# Fitting a helical minibinder to a Spirosoma I42 family protein

How do you get helices to hold on to a patch of strands and loops that offers so little grease? That is the problem posed by this site on a protease inhibitor I42 family protein from Spirosoma. A few isoleucine and valine side chains sit among hydroxyls, amides and charged groups, and any polar group a binder buries needs a partner to replace the water it loses.

All structures and outcomes here are computed predictions, with nothing measured at the bench.

Target sequence (possibly one domain of the protein): MRLQVGEIKEVSLANRGDSSLQLIGTSDNQEVVEVSRPELAPAVDTLQRNQSKPTIFQLKGVTVGTANVVFSEKQASDTGNGQVKKTYVVQVVSK

Starting binder, 91 residues: MSVEEFMRLLERSLRRRIRELFREFRRNMGNPQAMARIRRRAQNIMNSFASSEQFARIHASPRAARRFIRRMRRLRRRFMREYARLARMAQ

Structure prediction before any mutation:
Amino acid sequence: MRLQVGEIKEVSLANRGDSSLQLIGTSDNQEVVEVSRPELAPAVDTLQRNQSKPTIFQLKGVTVGTANVVFSEKQASDTGNGQVKKTYVVQVVSK
Amino acid sequence: MSVEEFMRLLERSLRRRIRELFREFRRNMGNPQAMARIRRRAQNIMNSFASSEQFARIHASPRAARRFIRRMRRLRRRFMREYARLARMAQ
């Protein structure tokens, strides 16, 4: 993945619909790439209960460089290692 | 890559970023603009310690997480001591 400084790209990751899963995104260098999850306003809570909504993360290019961004999940009751779901090698470049 | 491989990358990245910060600090001790940038980078490093420990708590086995967090806390203490020392010299 390639970002320009100041550019934001969205990454959509499938959510299995299991509320016990913790899906998080982590950057190994927040000075180069920041990962955030936009807070969604609560939707009307009764309309579409069965849809698995993807989890959306924002990746922001901060400074020129390369960083690894890892998305990982673990069930809250799981005592072993979590699982890496996706890895991005992110290059941030100048315009 | 594995959870443990990524934890090693997190630690390696922090160690590199700390070395680069202190190099910049020593080069710029009299410059107020540079000091503001250095403080922001230092805060980003502190936030990165917190997020790295959180990653390990959530995703590593309890034993691996405890070992990693212990290493991170030692590294953070060394960072804070040296940062405080340089900040006193810059007064």
């Amino acid at each position: 993945m390639r970002l320009q400084v100041g550019e934001i790209k969205e990454v959509s990751l499938a959510n299995r619909g299991d509320s016990s899963l913790q899906l998080i995104g982590t950057s190994d260098n927040q000075e180069v790439v920041e990962v955030s999850r936009p807070e969604l306003a609560p939707a009307v809570d009764t309309l579409q209960r069965n849809q698995s909504k993807p989890t959306i993360f924002q990746l922001k290019g901060v400074t020129v460089g390369t960083a690894n961004v890892v998305f990982s999940e673990k069930q809250a009751s799981d005592t072993g290692n979590g699982q890496v779901k996706k890895t991005y090698v992110v290059q941030v470049v100048s315009k | 890559m594995s959870v443990e491989e990524f934890m090693r990358l997190l630690e390696r990245s922090l160690r590199r970023r700390i070395r680069e910060l202190f190099r910049e600090f020593r080069r710029n001790m009299g410059n107020p603009q540079a000091m503001a940038r250095i403080r922001r980078r230092a805060q980003n490093i502190m936030n990165s310690f917190a997020s790295s420990e959180q990653f390990a708590r959530i995703h590593a086995s309890p034993r691996a997480a405890r070992r990693f967090i212990r290493r991170m806390r030692r590294l953070r203490r060394r960072f804070m001591r040296e940062y405080a020392r340089l900040a006193r010299m810059a007064q």

The binder meets the target mainly through helices 1 and 2 and the loop after helix 2. Each step is made on, and compared with, the best design so far, which I call the parent.

## Step 1: Phe25Val and Gln54Arg

For the variant with Phe25Val and Gln54Arg, we'd expect binding to be stronger than the parent's. Binder position 25, in helix 1, has no lasting target contact with either side chain. In helix 2, Gln54 has none either, while the longer Arg54 just grazes target Ile24.

Elsewhere, binder Glu4 gains a hydrogen bond to target Asn81, and binder Ser61 settles against target Gly80. That suggests a small adjustment of the fit, though we can't say which substitution causes it. Both are carried forward.

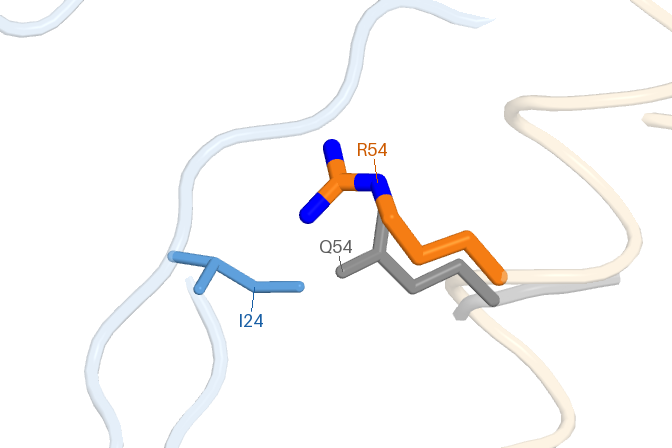
Gln54Arg beside target Ile24, with the old side chain in gray, the new one in orange and target residues in blue. Only one of the repeated predictions is pictured each time, with dashes for its possible hydrogen bonds; the text goes by what most predictions agree on, which may be fewer bonds.

## Step 2: Ile69Leu

The Ile69Leu variant's affinity for the target is estimated to be higher than the parent's. Binder position 69 lies in helix 3 and makes no consistent contact with the target before or after, so the contacts don't explain the gain. Leucine generally suits a helix better than the β-branched isoleucine, which could help indirectly. Leu69 joins the parent.

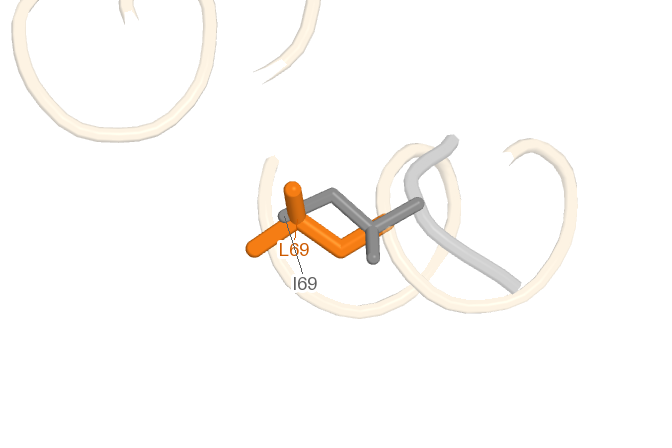
Ile69Leu, with no target residue close enough to draw.

## Step 3: Phe6Ile

When Phe6Ile is applied, the predicted hold on the target weakens sharply. In the parent, the Phe6 ring extends from helix 1 to lie against target Thr26, Asp28 and Val70. With isoleucine, no reliable bound arrangement emerges. Isoleucine is hydrophobic too, so the likely issue is shape: a short, branched side chain cannot cover the same stretch as a flat ring. Phe6 stays.

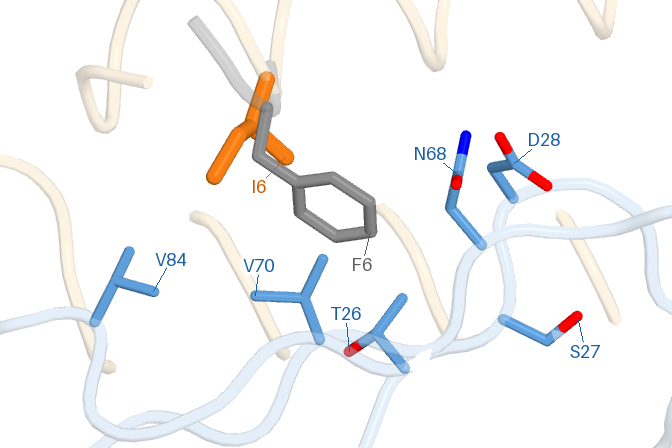
Phe6Ile among target Thr26, Ser27, Asp28, Asn68, Val70 and Val84.

## Step 4: Arg17Ile

The Arg17Ile variant is one to drop, with much poorer predicted binding. Arg17, further along helix 1, hydrogen-bonds to target Asn29 and rests against both Asn29 and Glu31. Isoleucine still touches Asn29, but it has no side-chain donor and no longer reaches Glu31. A new contact between binder Leu9 and target Asn68 doesn't compensate. This polar, acidic loop probably needs more than a nonpolar surface to lean on.

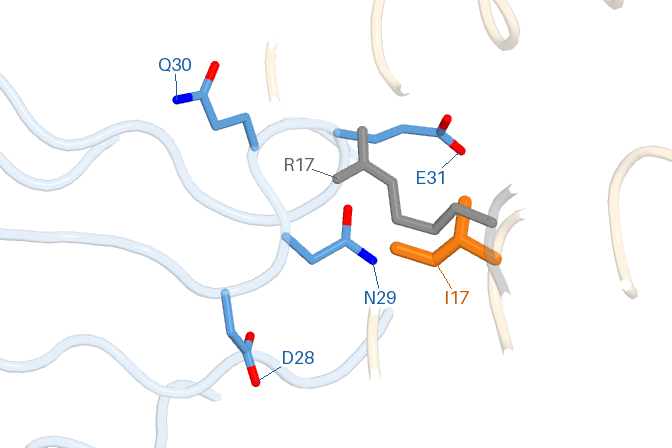
Arg17Ile facing target Asp28, Asn29, Gln30 and Glu31.

## Step 5: Val3Phe and His59Arg

For Val3Phe with His59Arg, the model expects binding to fall steeply. Val3, at the start of helix 1, sits against target Asn81 and Gly82. His59, at the end of helix 2, contacts target Ile24, Ser72 and Glu73, hydrogen-bonds to Ser72, and makes a main-chain hydrogen bond with Gly82.

The variant cannot be placed on the target with confidence. Both substitutions add bulk near the same target loop, so crowding is plausible, but either could be responsible. Neither is kept.

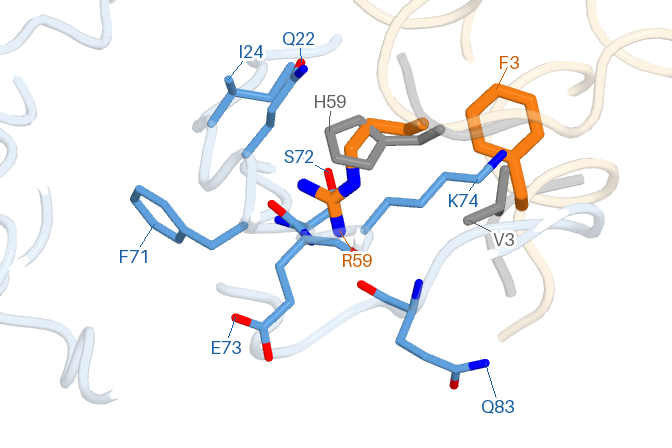
His59Arg and Val3Phe, laid onto the parent's pose, with target residues including Ile24, Ser72, Glu73 and Lys74.

## Step 6: Ala64Ile

For the Ala64Ile variant, we'd expect binding on par with the parent's. Binder position 64, in helix 3, only brushes target Asn81 with either side chain, so the extra carbons seem to find little to bury. Hydrogen bonds from binder Glu4 to target Asn81 and from the binder's Ala60 backbone to target Lys74 drop out, with no clear net effect. The parent keeps Ala64.

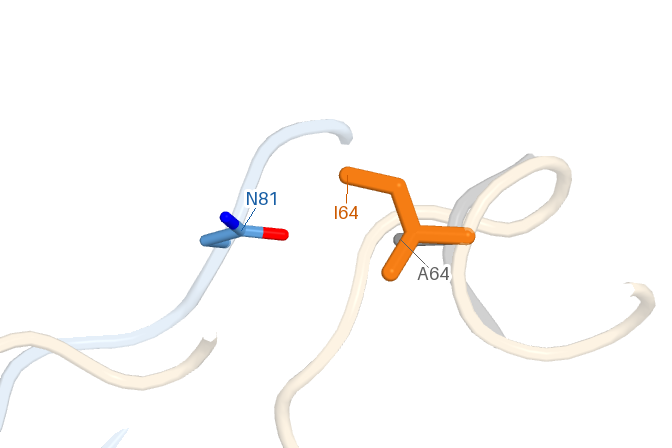
Ala64Ile next to target Asn81.

## Step 7: Ser13Leu

The Ser13Leu variant's affinity is estimated to be far below the parent's. Ser13, in helix 1, hydrogen-bonds to the backbone of target Asp28, and with leucine there the model finds no convincing complex. Serine can form such a bond where two chains run very close. Leucine removes the hydroxyl and takes more room, and either change could be the problem. Ser13 is retained.

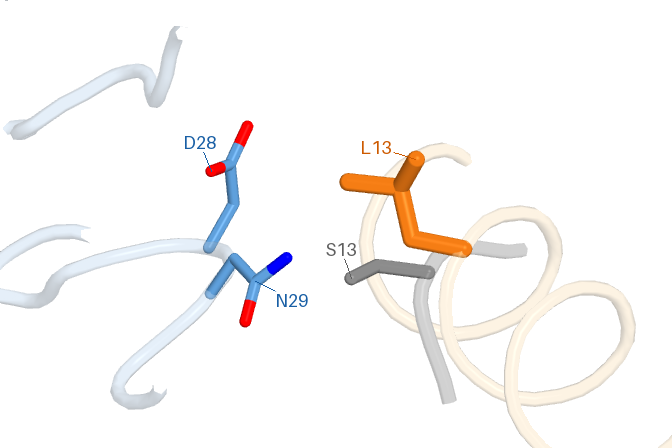
Ser13Leu beside target Asp28 and Asn29.

## Step 8: Phe6Gln and Ser13Ala

When Phe6Gln and Ser13Ala are applied together, binding should weaken greatly. The binder gives up both the ring lying across target Thr26, Asp28 and Val70 and the hydroxyl that bonds to the Asp28 backbone, and its position on the target becomes uncertain. This agrees with the earlier results at both positions, but it doesn't tell us whether alanine alone would be tolerated at 13. Both substitutions are discarded.

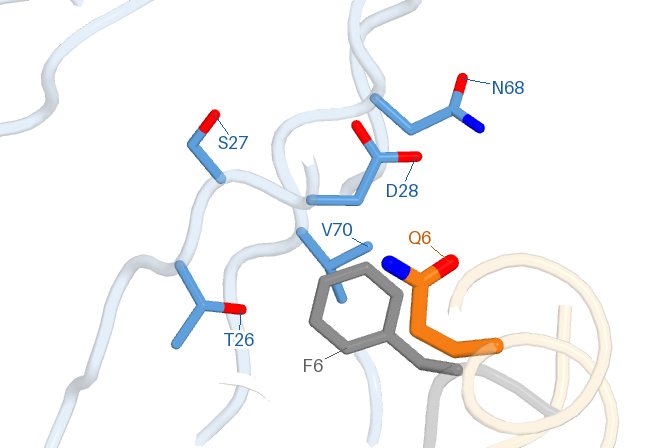
Phe6Gln near target Thr26, Ser27, Asp28, Asn68 and Val70.

## Step 9: Phe6Trp

The Phe6Trp variant is a keeper, predicted to bind the target better. Tryptophan preserves phenylalanine's contacts with target Thr26, Asp28 and Val70, extends to Ser27 and Asn68, and adds a hydrogen bond to Thr26. Binder Ser13 also comes to rest against Asp28, while binder Val3 loses touch with target Asn81.

An indole offers a broad face plus an NH donor, a good match for a surface that mixes methyl groups with polar atoms. Since isoleucine and the glutamine-containing variant both fare badly, I infer that aromatic area matters here, with the hydrogen bond a likely bonus. Trp6 goes into the parent.

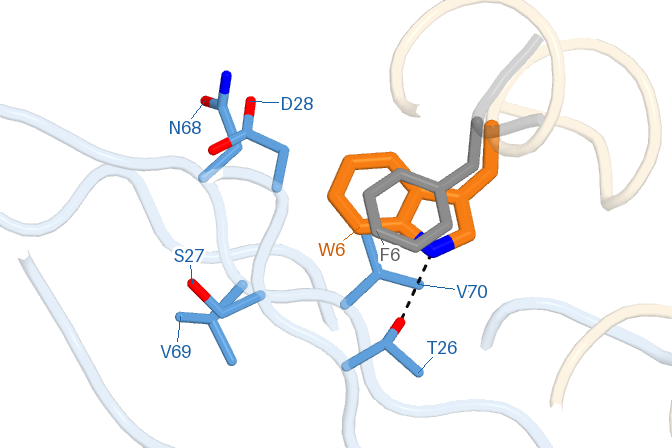
Phe6Trp among target Thr26, Ser27, Asp28, Asn68, Val69 and Val70.

## Step 10: Asn44Val and His59Glu

For Asn44Val with His59Glu, the model expects a large fall in binding. Asn44, in helix 2, lies against target Gln30 and Glu31 and hydrogen-bonds to the Glu31 backbone. His59 now contacts target Lys74 as well as its earlier partners.

No dependable binding mode survives the pair. Valine removes an amide from a polar patch, and glutamate brings a negative charge near target Glu73, although Lys74 is close too. The two effects can't be separated, and the parent is unchanged.

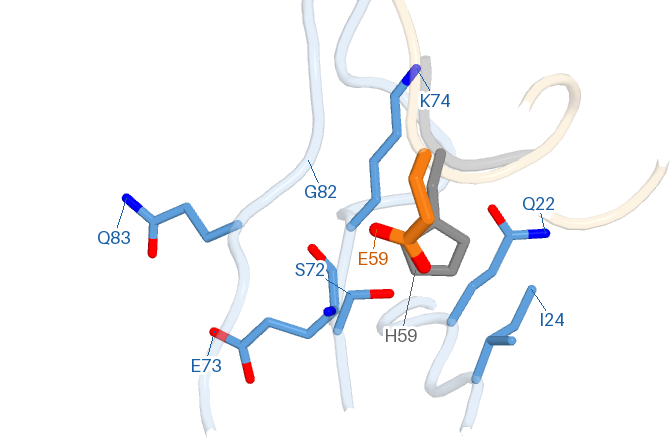
His59Glu, laid onto the parent's pose, near target Ile24, Ser72, Glu73, Lys74 and Gly82.

## Step 11: Ala60Gln

For the Ala60Gln variant, we'd expect much weaker binding than the parent's. Binder Ala60, in the loop after helix 2, hydrogen-bonds through its backbone to target Lys74, and Gln60 does the same. The contacts therefore leave the loss unexplained. A longer side chain might disturb the turn, but that is a guess. Ala60 stays.

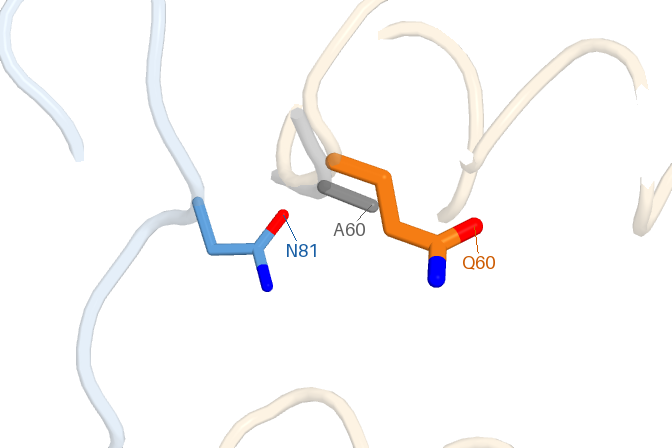
Ala60Gln near target Asn81.

## Step 12: Leu10Phe and Arg41Glu

With Leu10Phe and Arg41Glu, affinity is estimated to be far lower than the parent's. Leu10, in helix 1, leans on target Asp28, while Arg41, in helix 2, lies against target Glu31 and forms a salt bridge with it. The variant has no trustworthy docked position.

Reversing the charge would turn that attraction into repulsion, which makes Arg41Glu an obvious suspect. However, Phe10 could also crowd Asp28, and neither substitution is tested alone. Neither is carried forward.

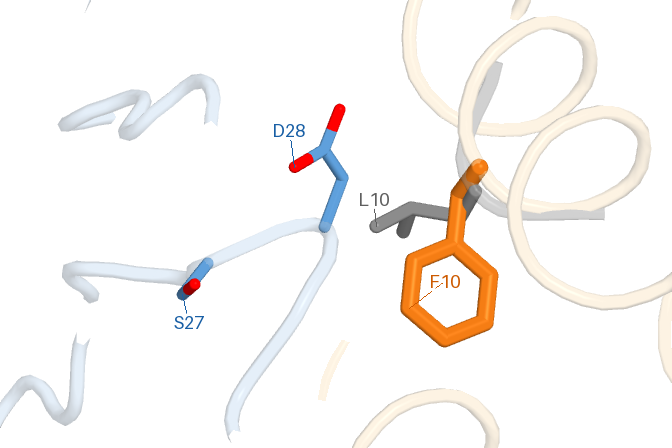
Leu10Phe, laid onto the parent's pose, beside target Ser27 and Asp28.

## Step 13: Arg17Lys

When Arg17Lys is applied, binding should weaken severely. In the parent, Arg17 touches and hydrogen-bonds to target Asn29. Lysine keeps the positive charge, yet the model no longer settles on a clear complex. Taken with Arg17Ile, this suggests that the position depends on arginine's reach and its flat guanidinium group, whose donors point in several directions. Arg17 remains.

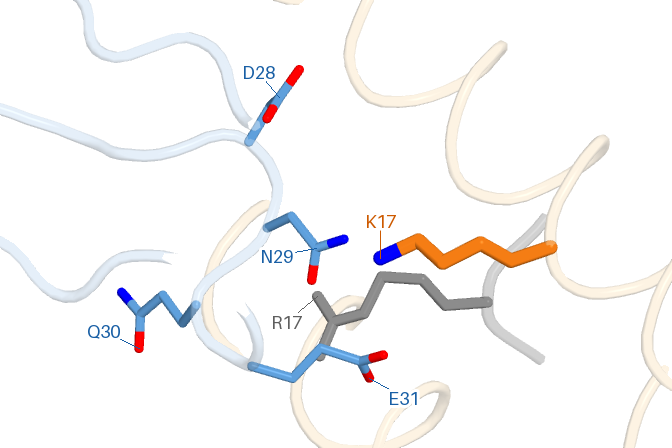
Arg17Lys opposite target Asp28, Asn29, Gln30 and Glu31.

## Step 14: Pro62Lys and Ala64Ser

The variant with Pro62Lys and Ala64Ser brings no predicted gain or loss. Both positions are at the start of binder helix 3. Before and after, residue 62 only skims target Thr79 and residue 64 only skims target Asn81. These side chains probably face mostly water, where a new charge or hydroxyl changes little. The parent stands.

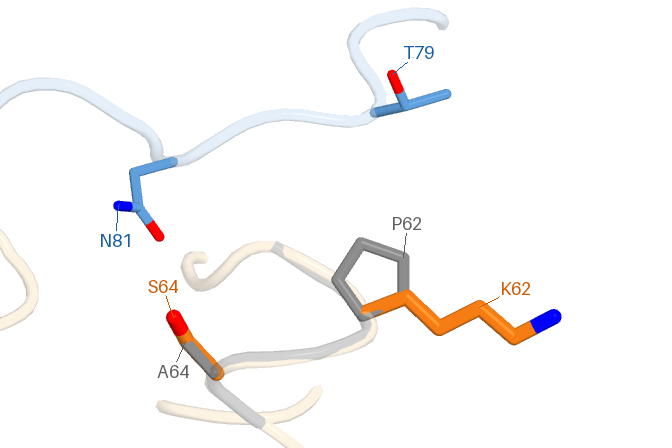
Pro62Lys and Ala64Ser beside target Thr79 and Asn81.

## Step 15: His59Val and Pro62Arg

For His59Val with Pro62Arg, the model expects binding to rise. Valine gives up histidine's hydrogen bond to target Ser72 and its contacts with Ile24, Glu73 and Lys74. It fits against Ser72 and Gly82 instead, preserving the main-chain hydrogen bond with Gly82. Arg62, like the proline, makes only glancing contact with target Thr79. Elsewhere, binder Ser61 gains contact with target Asn81, and binder Asn44 loses its bond to the target's Glu31 backbone.

One reading is that a compact, uncharged residue at 59 lets the target loop nestle closer. That would fit the poor showing of the Arg59 and Glu59 variants, but every change at 59 comes with a second substitution, and Arg62 may contribute here. Both are carried forward.

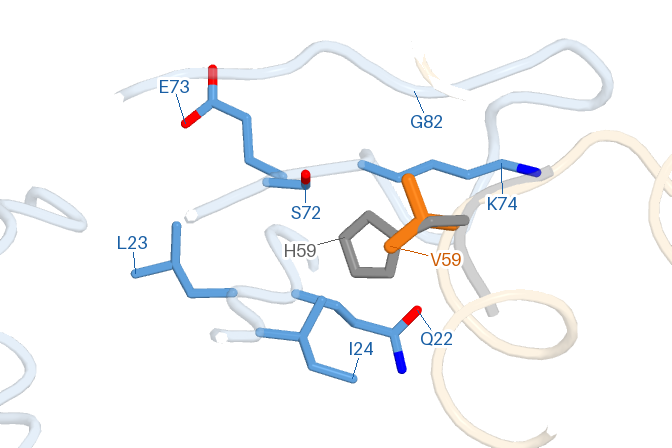
His59Val with target residues including Gln22, Ile24, Ser72, Glu73, Lys74 and Gly82.

## Step 16: Ser2Lys

For the Ser2Lys variant, we'd expect about the same binding as the parent's. Binder position 2 precedes helix 1 and has only marginal contact with target Val84, as either serine or lysine. The added charge apparently finds no partner, and Ser2 is retained.

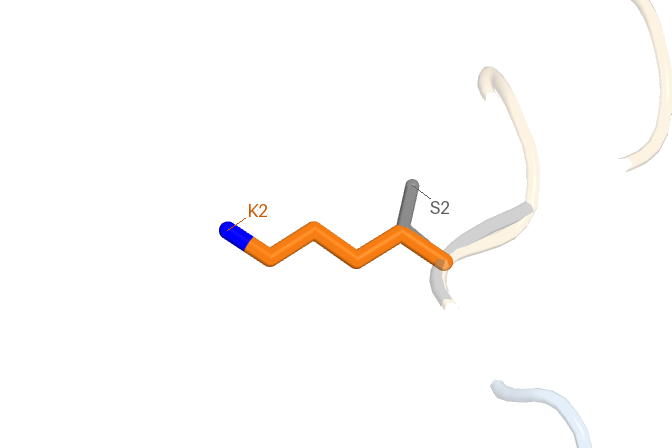
Ser2Lys, with no target residue near enough to be shown.

## The resulting design

The best design is the one from step 15, carrying Phe6Trp, Phe25Val, Gln54Arg, His59Val, Pro62Arg and Ile69Leu. It is predicted to bind far better than the starting binder, and its interface is modelled with confidence.

Final sequence: MSVEEWMRLLERSLRRRIRELFREVRRNMGNPQAMARIRRRAQNIMNSFASSERFARIVASRRAARRFLRRMRRLRRRFMREYARLARMAQ

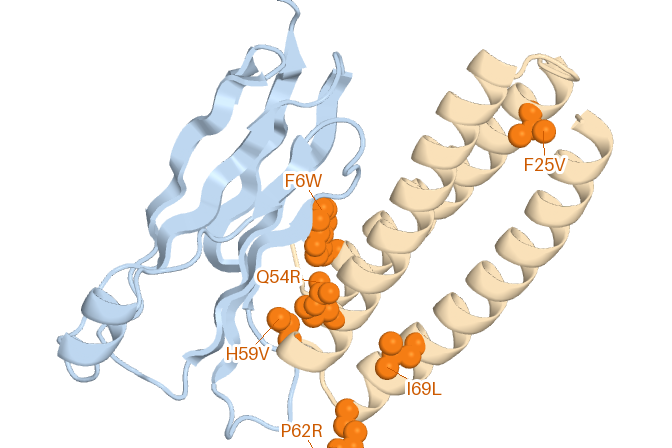
The whole final complex, with the target in pale blue, the binder in pale orange and side chains that differ from the start as orange spheres.

## What this target wants from a binder

On helix 1, the predictions favor a large aromatic at binder position 6, with tryptophan the best of those tried, spanning target Thr26 to Asp28, Asn68 and Val70. They also favor a small hydroxyl at 13 for the target's Asp28 backbone, and arginine specifically at 17 for Asn29. Binder Leu10 supports this stretch against Asp28.

On helix 2, the modelled interface uses Arg41 for a salt bridge to target Glu31, with polar Asn44 and Ser48 beside target Gln30. Binder Phe55 covers target Ile24, Thr26 and Ser72, and binder Ile58 meets Gln22. These choices are less certain, since none is varied alone.

Binder residues 59 to 61 hold target Gly82, Lys74 and Asn81 through backbone hydrogen bonds, and the predictions lean toward compact side chains here, such as Val59 and Ala60. Binder positions 2, 62 and 64 appear more forgiving.

The changes to avoid, as modelled, are losing the ring at 6, putting a bulky hydrophobe at 13, replacing Arg17 even with lysine, and lengthening Ala60 to glutamine. More tentatively, avoid charged side chains at 59 and an acid at 41, opposite the target's Glu31.